Scientist: The surface this nanobody covers on Lactobacillus carbamate kinase combines a hydrophobic strand, neighbouring helices and loops bearing charged residues.

The target sequence, possibly one domain of the enzyme, is MAEDINADELVILTTVDNAYLNYRKEDQQTIVKVTVDQLKQYLNEGHFVEGSMKPKIEAAIEFTEKTGNSTIITSLKNAAKLNDGVGTIVYN

The starting nanobody is EVQLVESGGGLVQPGRSLTLSCAASGFPVSTSAVGWYRQAPGKQRELVAAILGDETGYADSVKGRFTISRDNAKNSIYLQMNSLRPEDTALYYCARHPGEVMNPASAYWGQGTQVTVSS

Here is the predicted structure of the unmutated complex.
């Protein structure tokens, strides 16, 4: 079997560097690290746009909850820099 | 069926250049995240460069020296490697990630092409 480097983590690509609360408003907040439970709360509160970030948030919750492994939501620009702690990290 | 065939590897001296090619079939390179990975002996496979649409990304260790590009008409991805160093020695893989998700376990991989940078 080939060694599966990073096989246990999921990286979800989006056009922005992170997931955000209150996106494009004065009180926009960057989600840096977030538990599945907290992210479910944000999802229920309607922070994520249907047809764009919302499906990605749902996929992150499902993967991390099912596997216990982190999901990272970030841009392609940052995808090669994951060791630097970039993006929104979803953990259980 | 998805296939990726890498070529262009070889033995080169430090400071020289190589261009790697990845000929793809079974999917359009214009709609997938495609990346170049490398694995040096005894090290983990690492993402070197990636392209999706008009977006590109590079590992810090190669930024400014390597350039990823795409030719939609030839359904091919290229990696221009300039100012090569001995630490760039590795087996280089082209990989396709379905959708907008980069998960090595679900990626389609080529067989790799060896790059050796040595005096």

Numbering runs sequentially along each chain, without an antibody scheme. How are the nanobody's mutants compared?

Colleague: Each is built on the running best and compared with it. All structures and binding outcomes are computed predictions, not measurements.

Scientist: In CDR3, E100 forms a backbone hydrogen bond with target L13 and a salt bridge with target K56. Does E100V sacrifice binding strength?

Colleague: Yes, predicted strength falls, and the mutant has no reliable placement on the target. Valine cannot pair with lysine's charge, so losing the salt bridge is the likely cause.

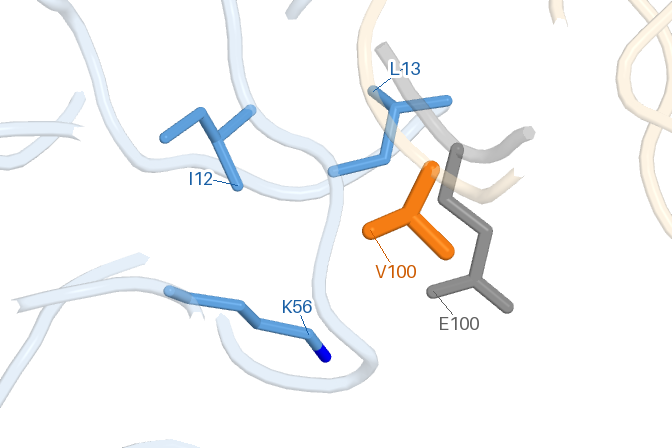
E100V beside target I12, L13 and K56, with the old side chain gray, the new one orange and target residues blue. The close-ups each come from a single predicted structure, whose polar contacts are dashed; the text follows the consensus of the predictions, so the two can differ.

Scientist: In CDR2, L52 grazes target L13 and L76, while E55 rests against that same L76. How does L52W/E55F look for binding?

Colleague: Poor; predicted binding deteriorates, and the pose is uncertain. Two aromatic rings may crowd this patch, but neither can be blamed individually.

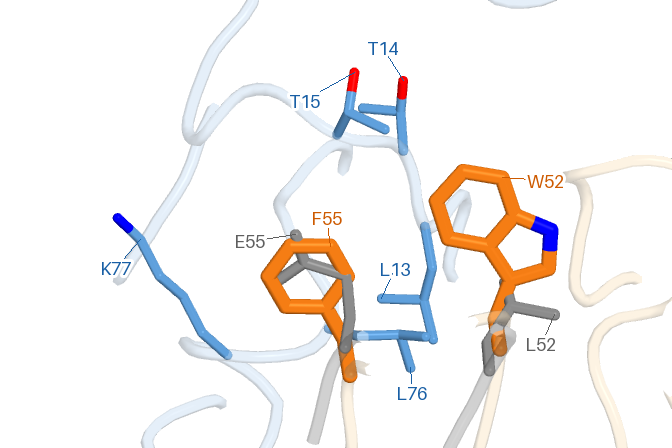
L52W/E55F near target L13, T14 and L76.

Scientist: Binder Y58 lightly brushes target K77, A80 and K81, and binder A59 just reaches that A80. Would Y58S/A59L hurt the binder's grip?

Colleague: Yes, it is expected to weaken binding. No dependable pose emerges, and such faint original contacts don't explain the loss.

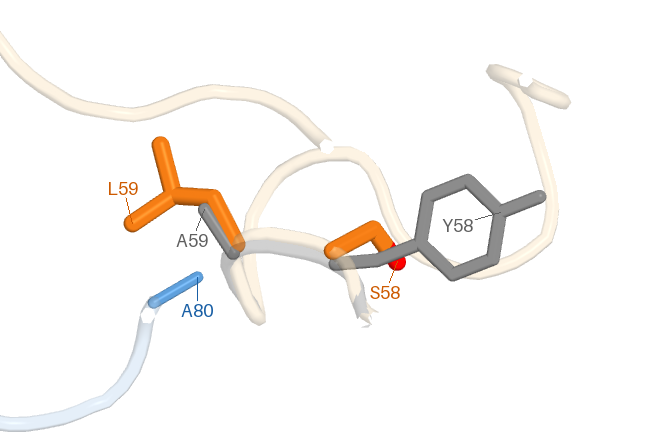
Y58S/A59L laid onto the earlier design's pose, beside target A80.

Scientist: Binder I51 skims target L76, and T56 skims target L76 and K77. In CDR3, M102 bonds to the backbone of target V11 and lies against target L13. Does I51L/T56A/M102I cost binding strength?

Colleague: Yes, modelled strength drops. With three mutations and an unsettled pose, the cause stays open.

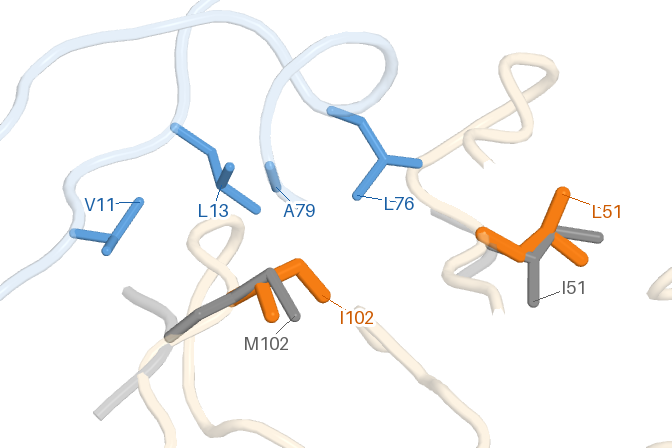
M102I and I51L overlaid on the earlier pose, with target V11, L13 and L76.

Scientist: Binder A50 sits against target L76, Y58 brushes target K77, A80 and K81, and E100 holds target L13 and K56. How does A50Y/Y58T/E100Y look?

Colleague: Unfavorable; computed binding worsens, with no trustworthy placement. Removing the glutamate's charge could contribute, as could forcing tyrosine into an alanine's space.

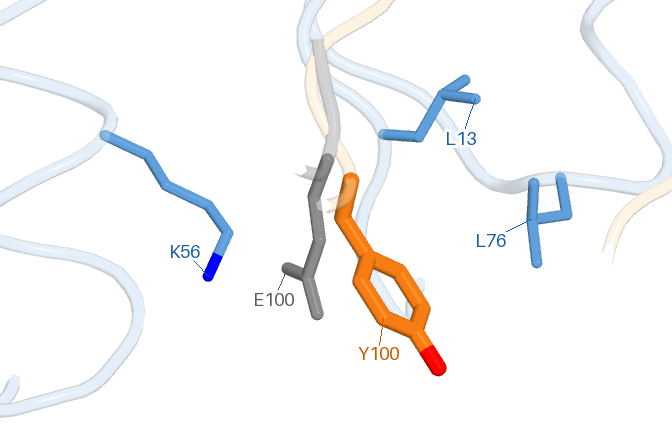
E100Y with target L13, K56 and L76.

Scientist: Binder L52 has marginal contact with target L13 and L76, and G57 with target L76 and K77, while E100 pairs with target K56. Would L52R/G57L/E100R loosen the grip?

Colleague: Yes, predicted binding weakens, and the arrangement is unclear. Arginine at 100 might repel the target lysine, although this mutant doesn't isolate that effect.

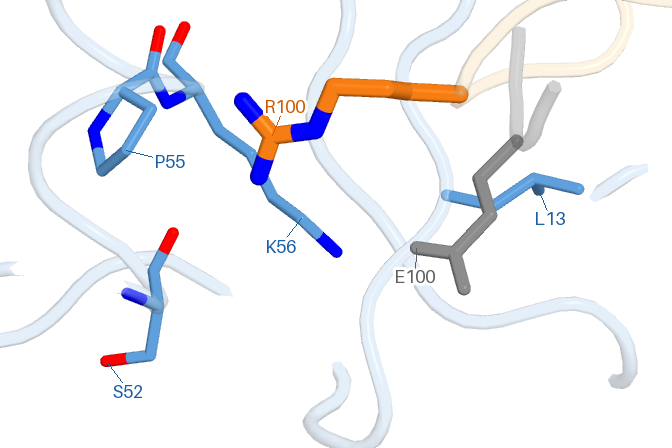
E100R superimposed on the earlier pose, near target L13, P55 and K56.

Scientist: Binder T56 skims target L76 and K77, A59 just reaches target A80, and E100 engages target L13 and K56. Does T56L/A59G/E100D sacrifice strength?

Colleague: Yes, predicted strength declines, without a convincing pose. Aspartate keeps the charge but may be too short for the salt bridge; the CDR2 mutations could equally be responsible.

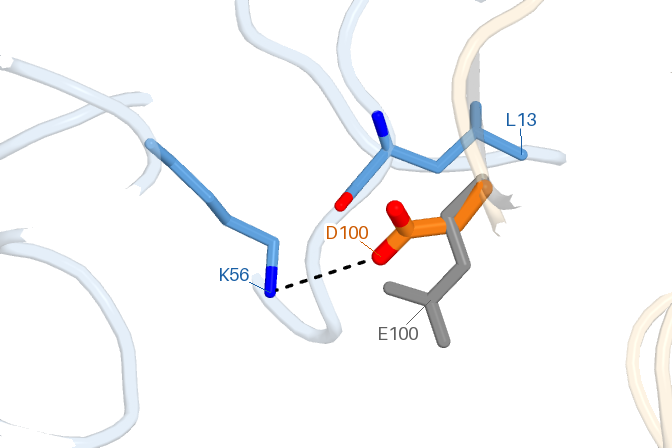
E100D beside target L13 and K56.

Scientist: Binder G57 only grazes target L76 and K77. How does G57L look by itself?

Colleague: Poor; modelled binding deteriorates, and the binder cannot be placed reliably. Glycine fits tight spaces and allows unusual backbone angles, either of which may matter here.

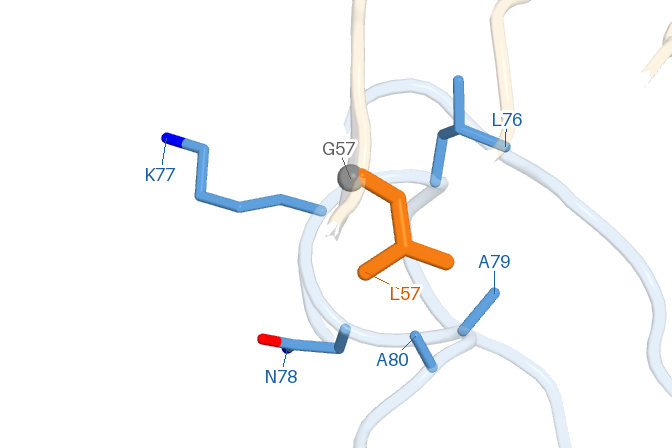
G57L laid onto the earlier pose, alongside target L76, K77 and A80.

Scientist: Binder E55 rests against target L76. Would E55M hurt the grip?

Colleague: Yes, weaker binding is predicted, with an uncertain pose. Methionine would seem a natural partner for leucine, so that contact doesn't explain it. Perhaps this loop position prefers a polar or acidic group.

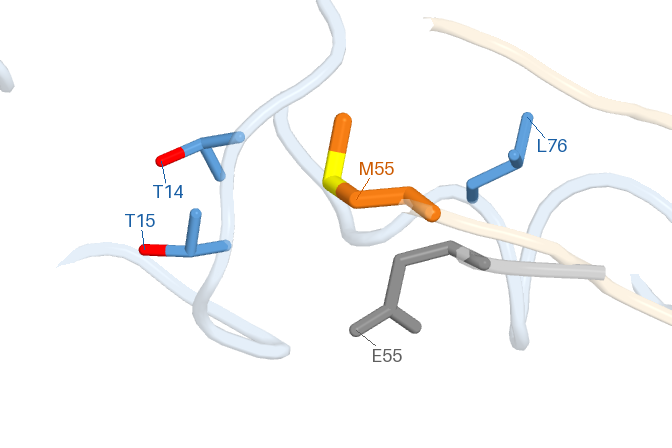
E55M near target T14, T15 and L76.

Scientist: In CDR3, V101 leans on target L10. Does V101S give up binding strength?

Colleague: No, predicted strength is roughly preserved. Serine lies against target I12 instead, suggesting that a hydrophobic side chain is optional here. The starting design remains the running best.

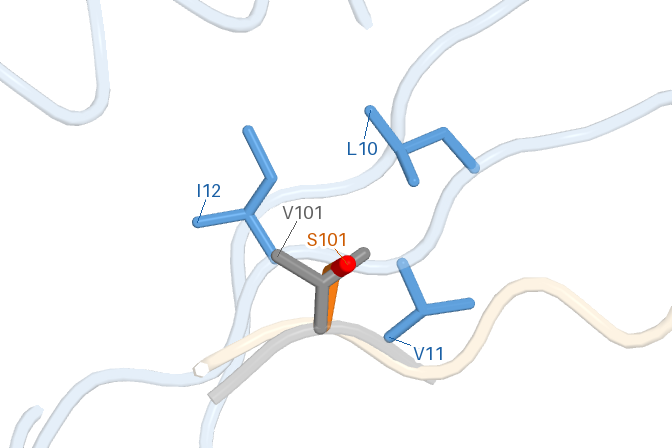
V101S along target L10, V11 and I12.

Scientist: Binder M102 bonds to target V11's backbone and contacts target L13, while N103 rests on target L10. How does M102I/N103R look?

Colleague: Very promising: predicted binding improves greatly, and this becomes the running best. I102 keeps the backbone bond and fits against both target V11 and L13. R103 forms a salt bridge with target D8 and lies against target L10 and F63, and binder A105 now meets D8 too.

Branched isoleucine suits strand-like pairing, and arginine offers a long hydrocarbon stem with a charged tip. Both plausibly help, but their shares can't be separated.

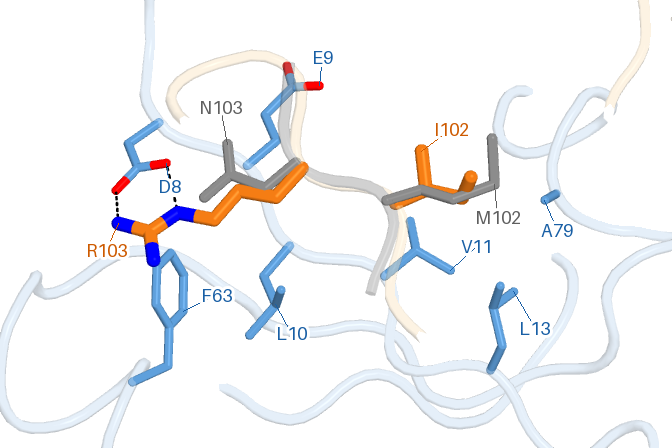
M102I/N103R with target D8, L10, V11, L13 and F63.

Scientist: In CDR1, A33 scarcely reaches target L13. Binder T56 skims target L76 and K77, and R103 engages target D8, L10 and F63. Would A33Y/T56L/R103D hurt the grip?

Colleague: Yes, predicted binding weakens sharply, leaving no credible pose. Aspartate at 103 would put a negative charge near target D8, a likely penalty, though the two bulkier replacements may add to it.

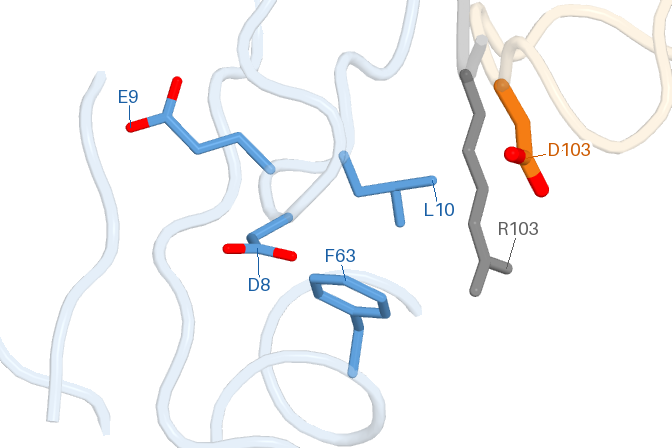
R103D near target D8, L10 and F63.

Scientist: Binder A33 has only glancing contact with target L13, as do G57 with target L76 and K77, and Y58 with target K77, A80 and K81. Does A33L/G57K/Y58V sacrifice strength?

Colleague: Yes, a large loss is predicted, and the placement is unresolved. Replacing the glycine is a suspect, given G57L, and the new lysine might also repel target K77.

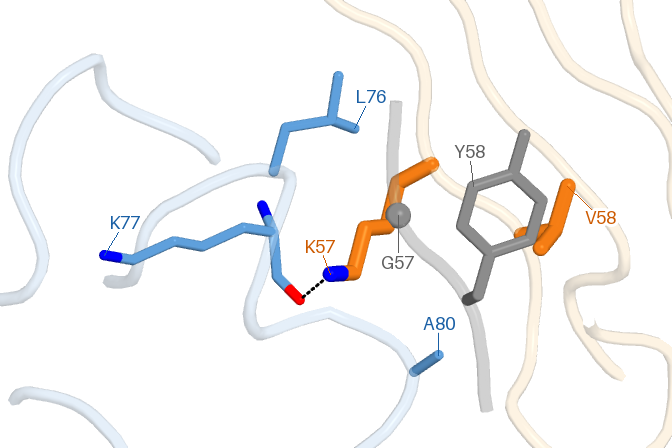
G57K/Y58V beside target L76, K77 and A80.

Scientist: Binder A33 grazes target L13, L52 now sits firmly against that leucine, and S106 has no consistent target contact. How does A33L/L52W/S106T look?

Colleague: Promising: computed binding improves, making this the running best. L33 and W52 both press on target L13, although binder L47 loses its contact with target A79, and I102 its packing against target V11.

Fuller burial of target L13 may explain the gain, but no mutation is isolated. A33L and L52W each appeared in a poorer mutant, so a losing combination needn't condemn its members.

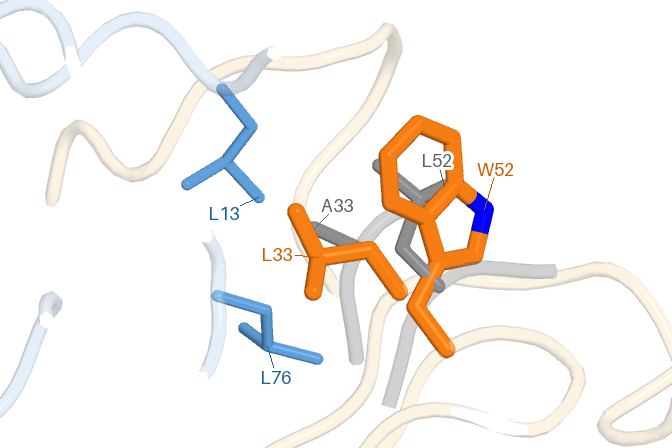
L52W and A33L with target L13 and L76.

Scientist: In CDR3, P104 lightly touches target E9. Would P104Y hurt the grip?

Colleague: Yes, it is expected to weaken binding, despite a new backbone hydrogen bond to target D8. Proline's rigidity may hold the loop in a shape worth more than that bond.

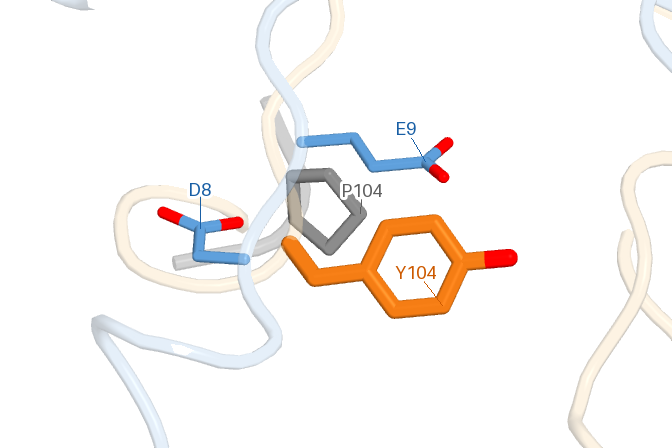
P104Y beside target D8 and E9.

Scientist: Binder T56 skims target L76 and K77. Does T56S cost any strength?

Colleague: No, modelled strength is about the same, and the running best stands. Serine keeps those faint contacts, while binder E55 slips off target L76. Threonine's extra methyl group seems to matter little.

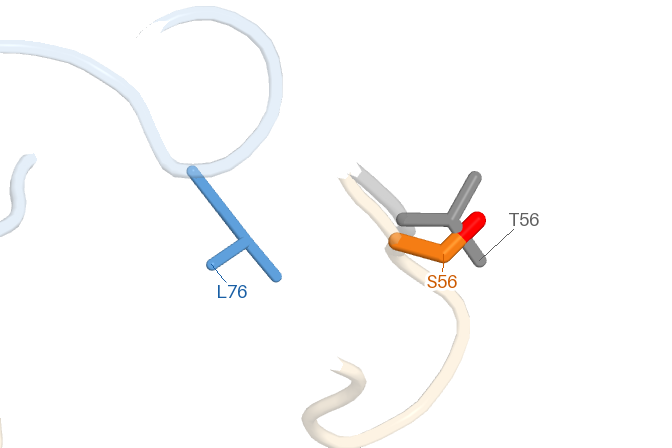
T56S next to target L76.

Scientist: Binder I51 brushes target L76, while E100 and R103 form salt bridges with target K56 and D8, respectively. How does I51F/E100R/R103E look?

Colleague: Very poor; predicted binding deteriorates steeply. Both salt bridges vanish, though R100 keeps the backbone bond to target L13. E103 retains target L10 but loses F63, and F51 still only brushes target L76. Binder I102 regains packing against target V11, while E55 leaves target L76. The charge reversals probably dominate, since each sets like charges near one another.

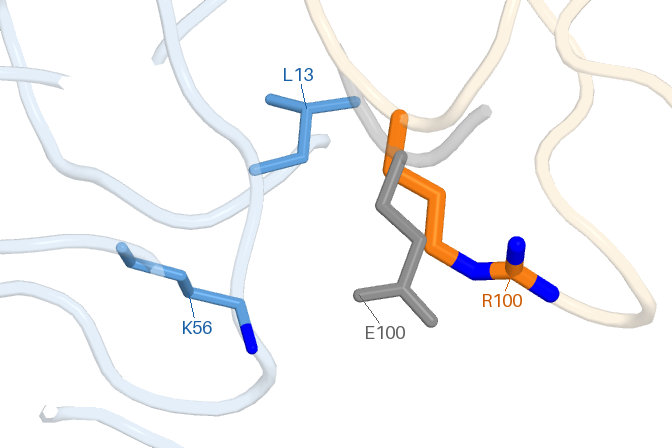
E100R with target L13 and K56.

Scientist: Binder L33 presses on target L13. Would L33V hurt the grip?

Colleague: No, it is predicted to improve it, and the mutation is carried forward. V33 still meets target L13, while binder A50 gains contact with target L76, and W52 with target T14. The smaller side chain may let its neighbours settle closer.

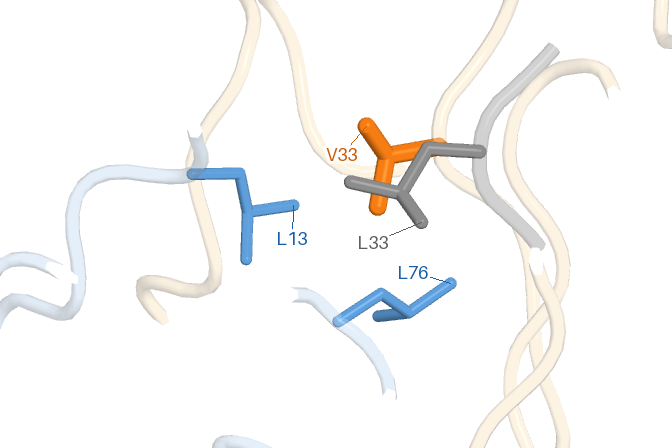
L33V near target L13 and L76.

Scientist: Binder E55 lies against target L76. Does E55D sacrifice strength?

Colleague: No, predicted strength is essentially preserved, and the running best keeps E55. Aspartate maintains the contact, though binder W52 loses target T14. Alongside E55M, this suggests that charge or polarity matters more than length here.

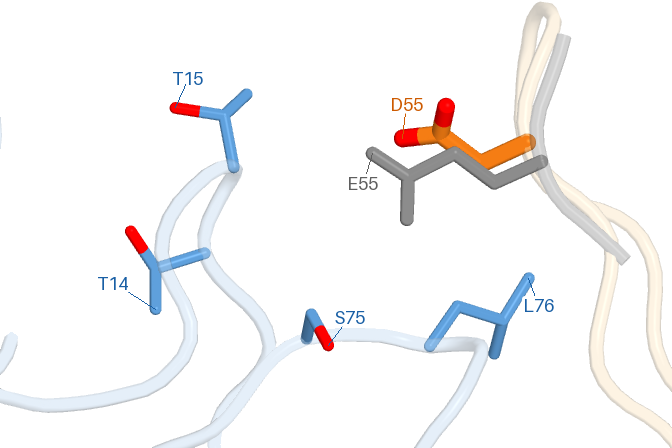
E55D with target T14, S75 and L76.

Scientist: Which design ranks highest overall?

Colleague: The one carrying A33V/L52W/M102I/N103R/S106T relative to the start. Its predicted binding is far better, and its interface is modelled with confidence.

Its sequence is EVQLVESGGGLVQPGRSLTLSCAASGFPVSTSVVGWYRQAPGKQRELVAAIWGDETGYADSVKGRFTISRDNAKNSIYLQMNSLRPEDTALYYCARHPGEVIRPATAYWGQGTQVTVSS

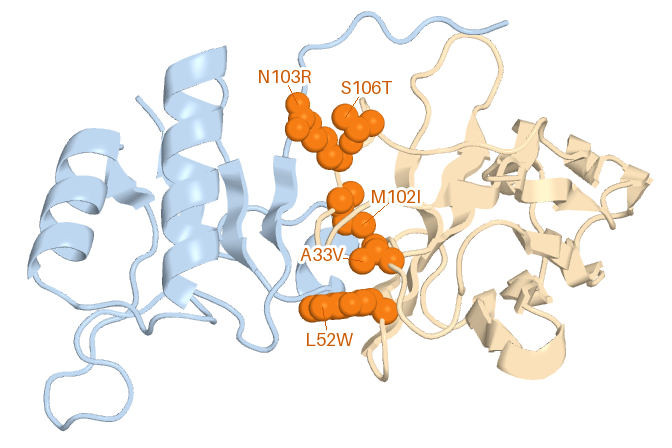
The whole final complex, with the target pale blue, the binder pale orange and side chains that differ from the start as orange spheres.

Scientist: What does this target want from a binder?

Colleague: The predictions favor a CDR3 that pairs backbone to backbone with target V11 and L13, flanked by complementary charges: E100 for target K56, and R103 for target D8, with its stem against target L10 and F63. Between them, hydrophobic I102 covers target L13, helped by compact V33 and aromatic W52. Of these, only E100 and V33 have support from single mutations.

Nearby, small A50 and acidic E55 meet target L76, while framework L47 and D60 meet target A80 and K81. Serine is tolerated at binder positions 56 and 101, and aspartate at 55. The predictions argue against removing the charge at 100, reversing the CDR3 charges, or putting a hydrophobic residue at 55, a bulky one at 57 or tyrosine in place of P104.